# Side-chain substitutions in a minibinder against 3-isopropylmalate dehydratase

The target is the small subunit of 3-isopropylmalate dehydratase, an enzyme of leucine biosynthesis, from *Endomicrobium trichonymphae*.

Target sequence: MSDIILKGKVHKYGSNVNTDEIIPARYLNTTDPTILSKYCMEDIDKNFVKNVKAGDIIVAENNFGCGSSREHAPIAIKASGISAVIANSFARIFFRNSINIGLPILESQKAVKAIENGDAVEINLTKGIIKNITKNESYQSQPFPEFMQKVIKSGGLLGYIKS

Starting binder, 87 residues: GERLRRKLRKLIKLIVRYLALKFFRKHPNNTSVVDEMVEEQLGPYLKIMKAHGIPVSEEEAREVKREYERIFAEAHEQVLAEIRARQ

The predicted pose of the binder on its target:
Amino acid sequence: MSDIILKGKVHKYGSNVNTDEIIPARYLNTTDPTILSKYCMEDIDKNFVKNVKAGDIIVAENNFGCGSSREHAPIAIKASGISAVIANSFARIFFRNSINIGLPILESQKAVKAIENGDAVEINLTKGIIKNITKNESYQSQPFPEFMQKVIKSGGLLGYIKS
Amino acid sequence: GERLRRKLRKLIKLIVRYLALKFFRKHPNNTSVVDEMVEEQLGPYLKIMKAHGIPVSEEEAREVKREYERIFAEAHEQVLAEIRARQ
């Protein structure tokens, strides 16, 4: 299987970005990803939905996805076109829910420190290499195991099982 | 059906092992949260099976929970062995 390469512009946030900020409770009456994506990040960044483009990357600091364990949060992020999230750390349940739907999540303190909002970034998930194209720098993250690469390529657990 | 059950159980065990190794590599001496982490992993299995109308008996749920407990214990021992090998 060839390397999984992701590329996009960075939308950067701080620590403790919680699931209410990612997808407010007022929109949880639907499970339609297309609808959820329209309100992604609404309570922390009103410009996110109009600025995000397919392939873009979220960068955040500590404890991304904290708060209530709502699977709608990683669904909204993926449906908005975000290709990966890089953070110092993730809430455990958000991390697991992201794996379940094939949303790549990476931990790299060096990348989070160096990457700025708007930077162009390229990620080699297979090798765990985060390249900041704007700054001409590279940072390391742990490479994804082969089974995880298959889950990502399949769009999540269900896609993988049905293949 | 049974094909979905088999594939899902196998895949989730791989994910559980990955998460357990990740946790213990950061916190090799912390066993106090293991019961909570095991319960966190059981939920997704049960939810997916329910969504597909595939019943999971109480006996199967206990068996799956014991499998996850074993995976956490094995991952912990692996990490301790890695630490000893570096000394």
């Amino acid at each position: 299987m060839s390397d999984i390469i992701l590329k996009g512009k960075v939308h950067k946030y701080g620590s403790n970005v919680n699931t209410d900020e990612i997808i407010p409770a007022r929109y949880l009456n639907t499970t339609d990803p297309t609808i959820l994506s329209k309100y992604c990040m609404e309570d922390i960044d009103k410009n996110f939905v109009k600025n995000v483009k397919a392939g873009d990357i979220i960068v955040a600091e500590n404890n991304f996805g904290c708060g209530s364990s709502r699977e709608h949060a990683p669904i909204a992020i993926k449906a908005s076109g975000i290709s990966a999230v890089i953070a110092n750390s993730f809430a455990r349940i958000f991390f697991r829910n992201s794996i379940n739907i094939g949303l790549p999540i990476l931990e790299s303190q060096k990348a989070v420190k160096a990457i700025e909002n708007g930077d162009a970034v390229e990620i080699n998930l297979t090798k765990g290499i985060i390249k900041n194209i704007t700054k001409n720098e590279s940072y390391q993250s742990q490479p994804f195991p082969e089974f995880m690469q298959k889950v990502i390529k399949s769009g999540g657990l269900l896609g993988y099982i049905k293949s | 059906g049974e094909r979905l059950r088999r594939k899902l159980r196998k895949l989730i065990k791989l994910i559980v092992r990955y998460l357990a190794l990740k946790f213990f590599r950061k916190h090799p001496n912390n066993t106090s949260v293991v019961d909570e982490m095991v319960e966190e992993q059981l939920g997704p299995y049960l939810k997916i099976m329910k969504a597909h109308g595939i019943p999971v008996s109480e006996e199967e749920a206990r068996e799956v929970k014991r499998e996850y407990e074993r995976i956490f214990a094995e991952a912990h021992e692996q990490v301790l062995a890695e630490i000893r090998a570096r000394q």

The site is mostly helical. Its hydrophobic residues include Phe95, Ile99, Phe147, Leu157, Tyr160 and Ile161, and its polar ones Glu71, Arg92, Arg96, Asn100 and Glu107. Two binder helices lie against it.

All structures and outcomes here come from computation, with no assay behind them. Each variant is built on and compared with the incumbent, the best design so far.

## Leu8Ala + Lys22His

Q: In binder helix 1, Leu8 touches target Ile161, while Lys22 meets target Phe95 and forms a salt bridge with Glu107. In what direction, if any, would Leu8Ala + Lys22His move predicted binding?

A: Upward, and both substitutions carry forward. Ala8 still reaches Ile161, and His22 rests against Phe95 and Glu107, hydrogen-bonding to the latter. Binder Lys7, Leu11 and Tyr18 also gain contacts. A polar ring may suit this aromatic and acidic pair, though this variant alone cannot divide the credit.

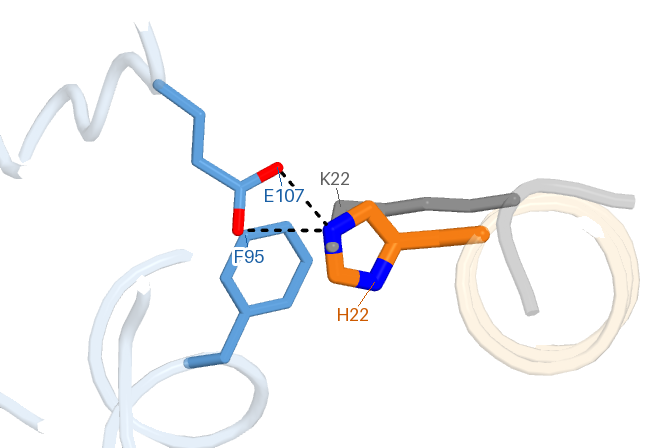
Lys22His beside target Phe95 and Glu107, with the old side chain gray, the new one orange and target residues blue. Throughout, dashed lines are the polar contacts of just the one model drawn; some don't hold up in repeat predictions, and the text doesn't count them.

## His22Phe

Q: Binder His22 touches target Phe95 and hydrogen-bonds to Glu107. How does His22Phe compare with the incumbent?

A: It is predicted to underperform. Phenylalanine touches both residues but cannot make the hydrogen bond, and binder Lys7 loses its hold on target Tyr160. A ring alone seems insufficient.

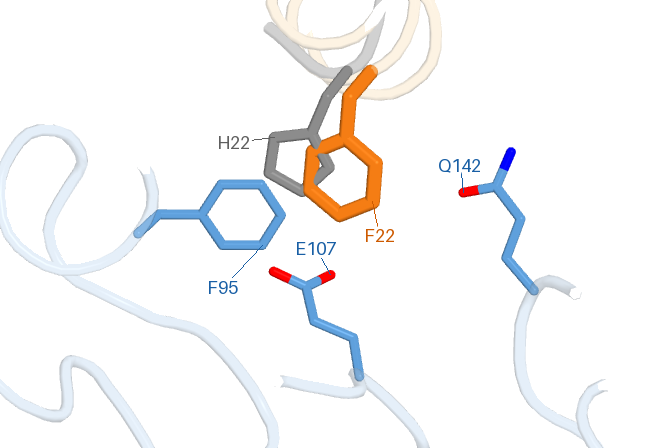
His22Phe with target Phe95, Glu107 and Gln142.

## Leu11Glu + Glu36Asp

Q: Leu11, in binder helix 1, sits among target Val151, Leu157, Tyr160 and Ile161. Glu36, in helix 2, pairs with target Arg92. Does Leu11Glu + Glu36Asp outperform the incumbent?

A: No, they are predicted to perform alike. Glu11 leaves Val151 and Leu157 but hydrogen-bonds to Tyr160, while the shorter Asp36 loses the salt bridge. The new bond may offset the losses, or the lost contacts may matter little.

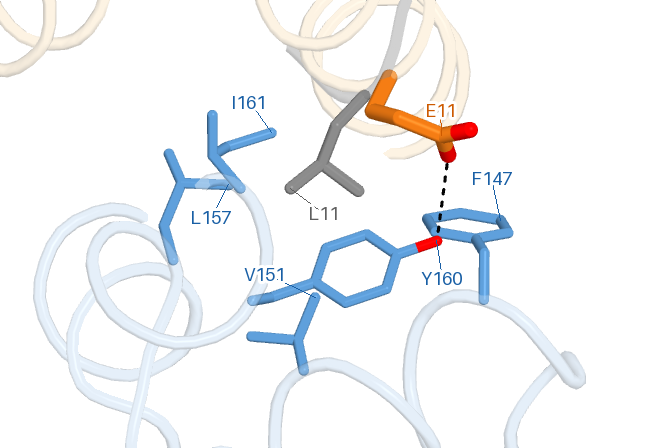
Leu11Glu with target Phe147, Val151, Leu157, Tyr160 and Ile161.

## Lys7Gln + His22Asp

Q: Lys7, in binder helix 1, lies along target Tyr160 and Ile161 and hydrogen-bonds to the backbone of Tyr160 and Ser163. Binder His22 bonds to target Glu107. Does Lys7Gln + His22Asp give better affinity?

A: No, predicted affinity is poorer. Gln7 only grazes the target, and Asp22, still touching Phe95, puts a negative charge near Glu107. Repulsion and lost hydrogen bonds could both contribute.

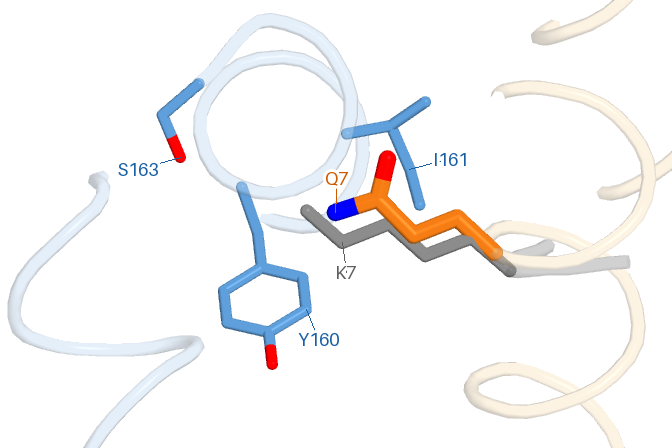
Lys7Gln with target Tyr160, Ile161 and Ser163.

## Lys26Asn + Glu40Ile

Q: Lys26, in binder helix 1, pairs with target Glu107. Glu40, in helix 2, pairs with target Arg92, touches Ile93 and has a backbone hydrogen bond to Arg96. Would Lys26Asn + Glu40Ile make the binder better?

A: Probably not; it looks worse in the prediction. Asn26 has no lasting contact, and Ile40 keeps only Ile93 and the backbone bond. Losing one or both salt bridges is the likely cost.

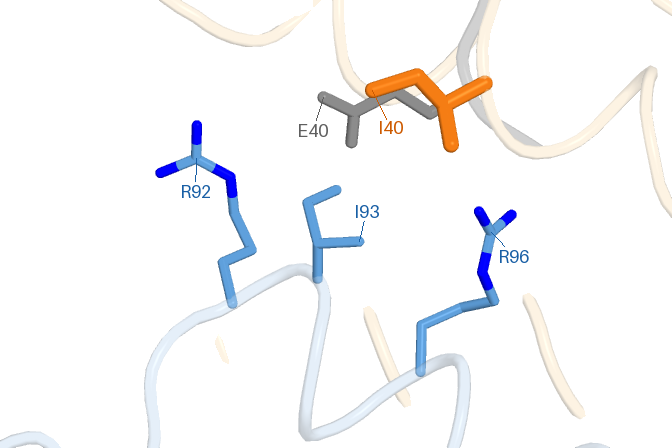
Glu40Ile with target Arg92, Ile93 and Arg96.

## His22Val

Q: Binder His22 lies against target Phe95 and Glu107. Which way, if any, would His22Val move computed binding?

A: Downward. Valine keeps Phe95 but loses Glu107 altogether, again suggesting that hydrophobic contact cannot replace histidine's polar interaction.

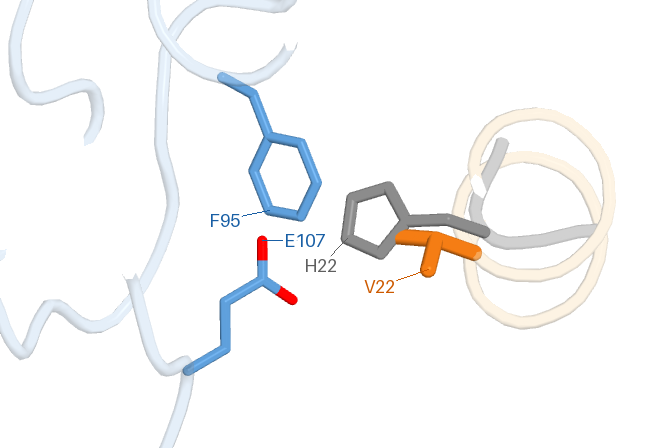
His22Val with target Phe95 and Glu107.

## Ala8Met

Q: Binder Ala8 touches target Ile161. How does Ala8Met fare against the incumbent?

A: It is expected to match it. The longer methionine also reaches target Leu157, but binder Ile48 loses Ile161, so one hydrophobic contact may simply replace another.

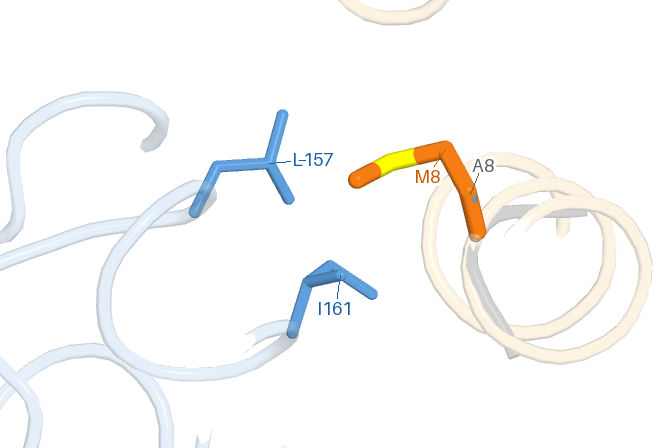
Ala8Met with target Leu157 and Ile161.

## Ile15Val + Ser32Lys

Q: Ile15, in binder helix 1, nestles against target Ile99, Phe147 and Leu157. Ser32, in helix 2, has no regular target partner. Does Ile15Val + Ser32Lys outperform the incumbent?

A: No, their modelled binding is alike. Val15 only brushes those residues, and Lys32 finds no partner either. The interface appears to tolerate a looser fit at position 15.

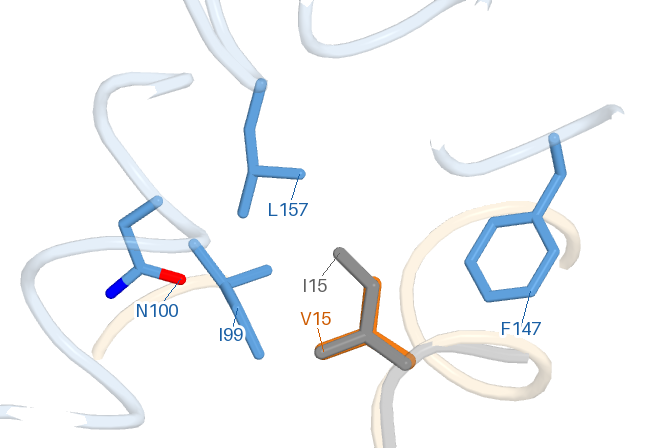
Ile15Val with target Ile99, Asn100, Phe147 and Leu157.

## His22Met + Ile48Met

Q: Binder His22 engages target Phe95 and Glu107, while Ile48, in binder helix 2, meets target Leu157, Leu158 and Ile161. Does His22Met + Ile48Met improve affinity?

A: No, computed affinity is poorer. Met22 keeps only Phe95, and Met48 only Leu157. Losing the Glu107 hydrogen bond fits the other replacements of His22, although either substitution could contribute.

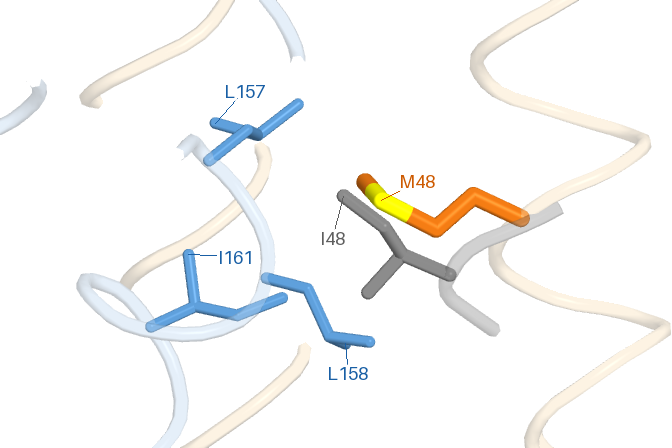
Ile48Met with target Leu157, Leu158 and Ile161.

## Ala8Leu

Q: Binder Ala8 rests on target Ile161. Would Ala8Leu, which restores the starting residue, make the binder better?

A: Probably not; predicted binding looks unchanged. Leu8 touches Ile161, while binder Leu11 and Ile48 lose it. This variant differs from the start only by Lys22His, so that substitution probably explains the earlier gain.

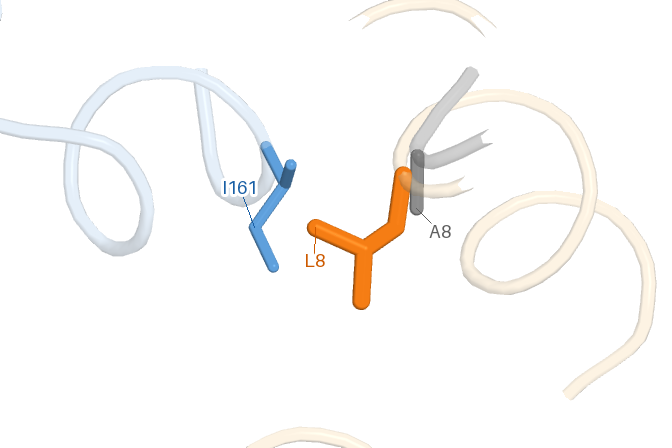
Ala8Leu with target Ile161.

## Leu11Gln + Ile48Met

Q: Binder Leu11 and Ile48 both contact the hydrophobic patch around target Leu157 and Ile161. In what direction, if any, would Leu11Gln + Ile48Met move binding?

A: In neither; the prediction stays put. Gln11 keeps most of leucine's neighbours and hydrogen-bonds to the backbone of target Phe147, perhaps compensating for its polarity. Met48 retains all of isoleucine's partners here, which hints that His22Met is the costlier half of the earlier pair.

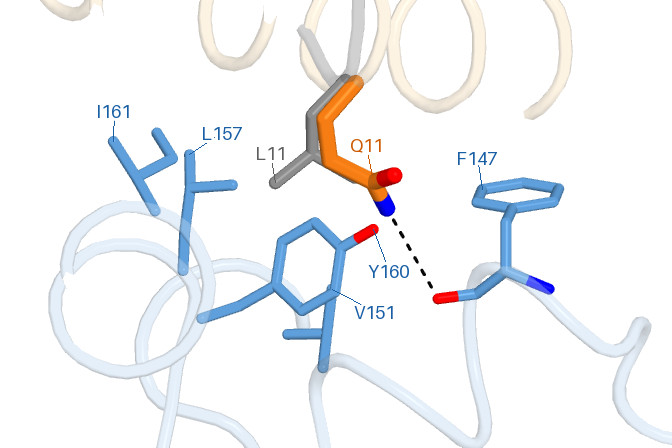
Leu11Gln with target Phe147, Val151, Leu157, Tyr160 and Ile161.

## Ile15Ala

Q: Binder Ile15 touches target Ile99, Phe147 and Leu157. Does Ile15Ala outperform the incumbent?

A: No, they are computed to perform alike. Ala15 keeps only Phe147. Binder Ile12 picks up target Ile161, while binder Lys7 and Leu11 shed contacts. These changes do not readily explain why the cost is so small.

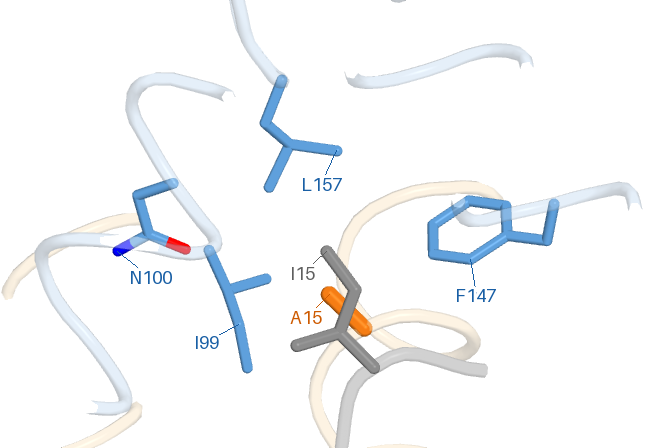
Ile15Ala with target Ile99, Asn100, Phe147 and Leu157.

## His52Tyr

Q: His52, in binder helix 2, only skims target Leu158 and Lys162. Does His52Tyr give better affinity?

A: No, predicted affinity is about equal. Tyrosine settles against both and hydrogen-bonds to the backbone of Leu158. These contacts may be too peripheral to add much.

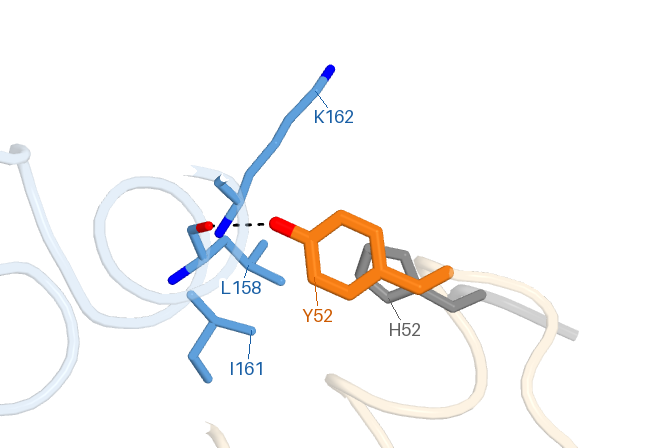
His52Tyr with target Leu158, Ile161 and Lys162.

## Lys26Leu

Q: Binder Lys26 forms a salt bridge with target Glu107. Would Lys26Leu make the binder better?

A: Probably not; it looks unchanged in the model. Leu26 makes no persistent contact, so this bridge seems dispensable. That points to Glu40Ile as the likelier cause of the drop with Lys26Asn + Glu40Ile, without proving it.

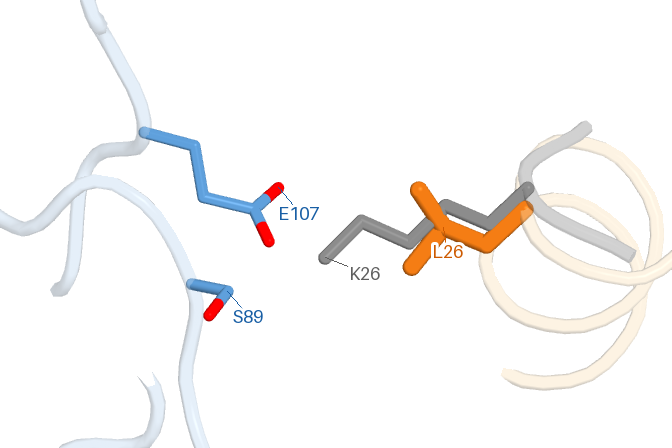
Lys26Leu with target Ser89 and Glu107.

## Ile54Val

Q: Ile54 sits in a binder loop, without consistent contact with the target. Would Ile54Val be an improvement?

A: Probably not; expected binding is about the same. Valine also stays clear of the target, so the interface presumably feels little of the change.

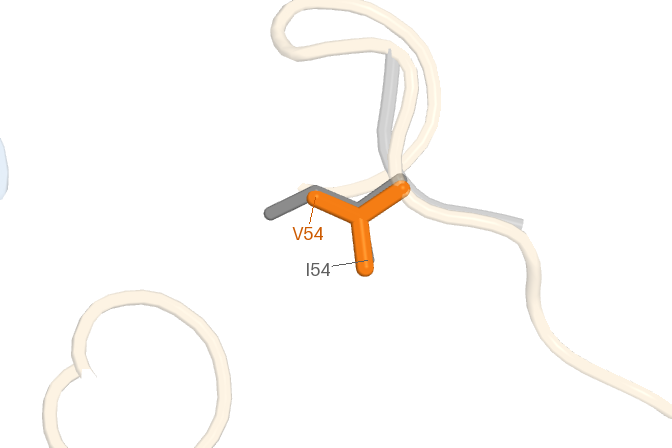
Ile54Val, with no target residue near enough to draw.

## Pro44Asp

Q: Pro44, in binder helix 2, makes only glancing contact with target Arg96, Asn100 and Leu157. Which way, if any, would Pro44Asp move predicted binding?

A: Upward, making this variant the incumbent. Asp44 forms a salt bridge with Arg96 and a hydrogen bond with Asn100. Binder Gln41 gains a hydrogen bond to Arg96, and binder Glu40 trades its contact with target Ile93 for one with Arg96. The carboxylate probably satisfies polar groups that proline cannot, and removing proline may also steady the helix.

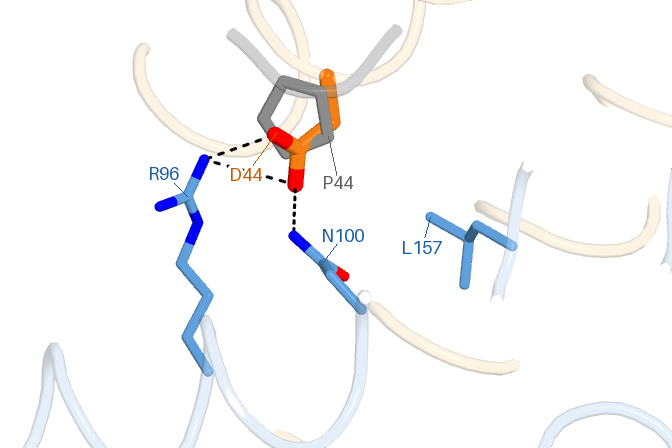
Pro44Asp with target Arg96, Asn100 and Leu157.

## Leu11Trp + Met37Glu

Q: Binder Leu11 fits among target Val151, Leu157, Tyr160 and Ile161, and Met37, in binder helix 2, leans on target Arg92. How does Leu11Trp + Met37Glu compare with the incumbent?

A: It is predicted to underperform by a wide margin. Trp11 touches only target Phe147 and Tyr160. Glu37 gains a salt bridge with Arg92, and binder Glu40 gains one with target Arg96, but Arg96 loses its hydrogen bonds with Glu40 and binder Gln41. Tryptophan may be too bulky, or the added acid may disturb the polar network; the two effects cannot be separated here.

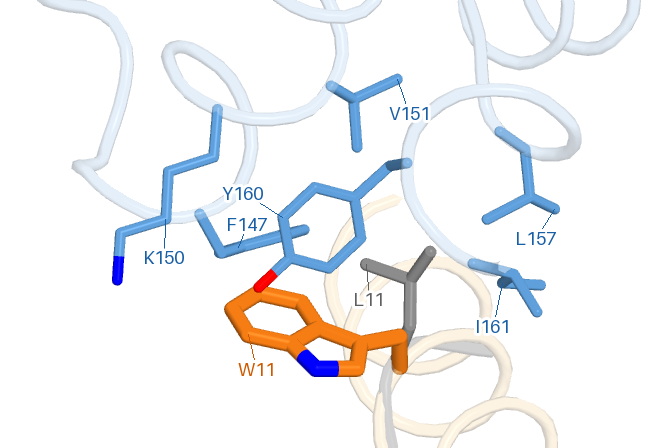
Leu11Trp with target Phe147, Lys150, Val151, Leu157, Tyr160 and Ile161.

## The resulting design

The best design carries Leu8Ala + Lys22His + Pro44Asp. It is predicted to bind far better than the start, with a confidently modelled interface.

Final sequence: GERLRRKARKLIKLIVRYLALHFFRKHPNNTSVVDEMVEEQLGDYLKIMKAHGIPVSEEEAREVKREYERIFAEAHEQVLAEIRARQ

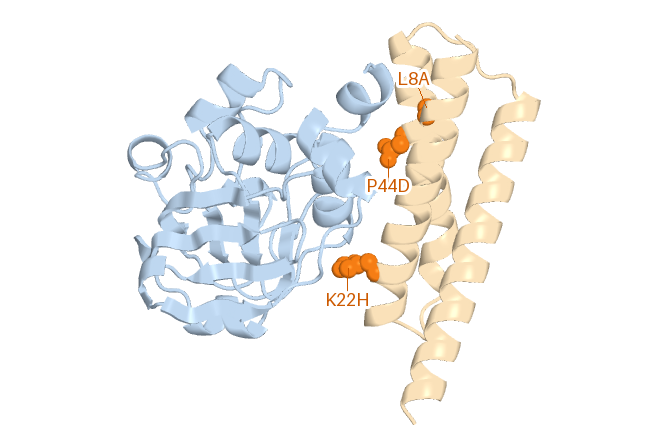
The whole final complex, with the target pale blue, the binder pale orange and side chains that differ from the start as orange spheres.

## What this target wants from a binder

The predictions favor histidine at binder position 22, where it can touch target Phe95 while hydrogen-bonding to Glu107, and aspartate at 44, facing target Arg96 and Asn100. Less directly, they support keeping binder Glu40 against target Arg92 and binder Lys7 against target Tyr160.

Aliphatic side chains at binder positions 8, 11, 15 and 48 cover the target's hydrophobic patch, with some latitude. Position 8 accepts alanine, leucine or methionine, 15 can shrink to alanine, and 11 tolerates glutamate or glutamine in the pairs tried. The salt bridges from binder positions 26 and 36 look optional, and extra contact at 52 brings no clear gain.

The predictions argue against nonpolar or acidic replacements for binder His22. On the weaker evidence of paired substitutions, they also discourage removing the charge at 7 or 40, and especially combining tryptophan at 11 with glutamate at 37.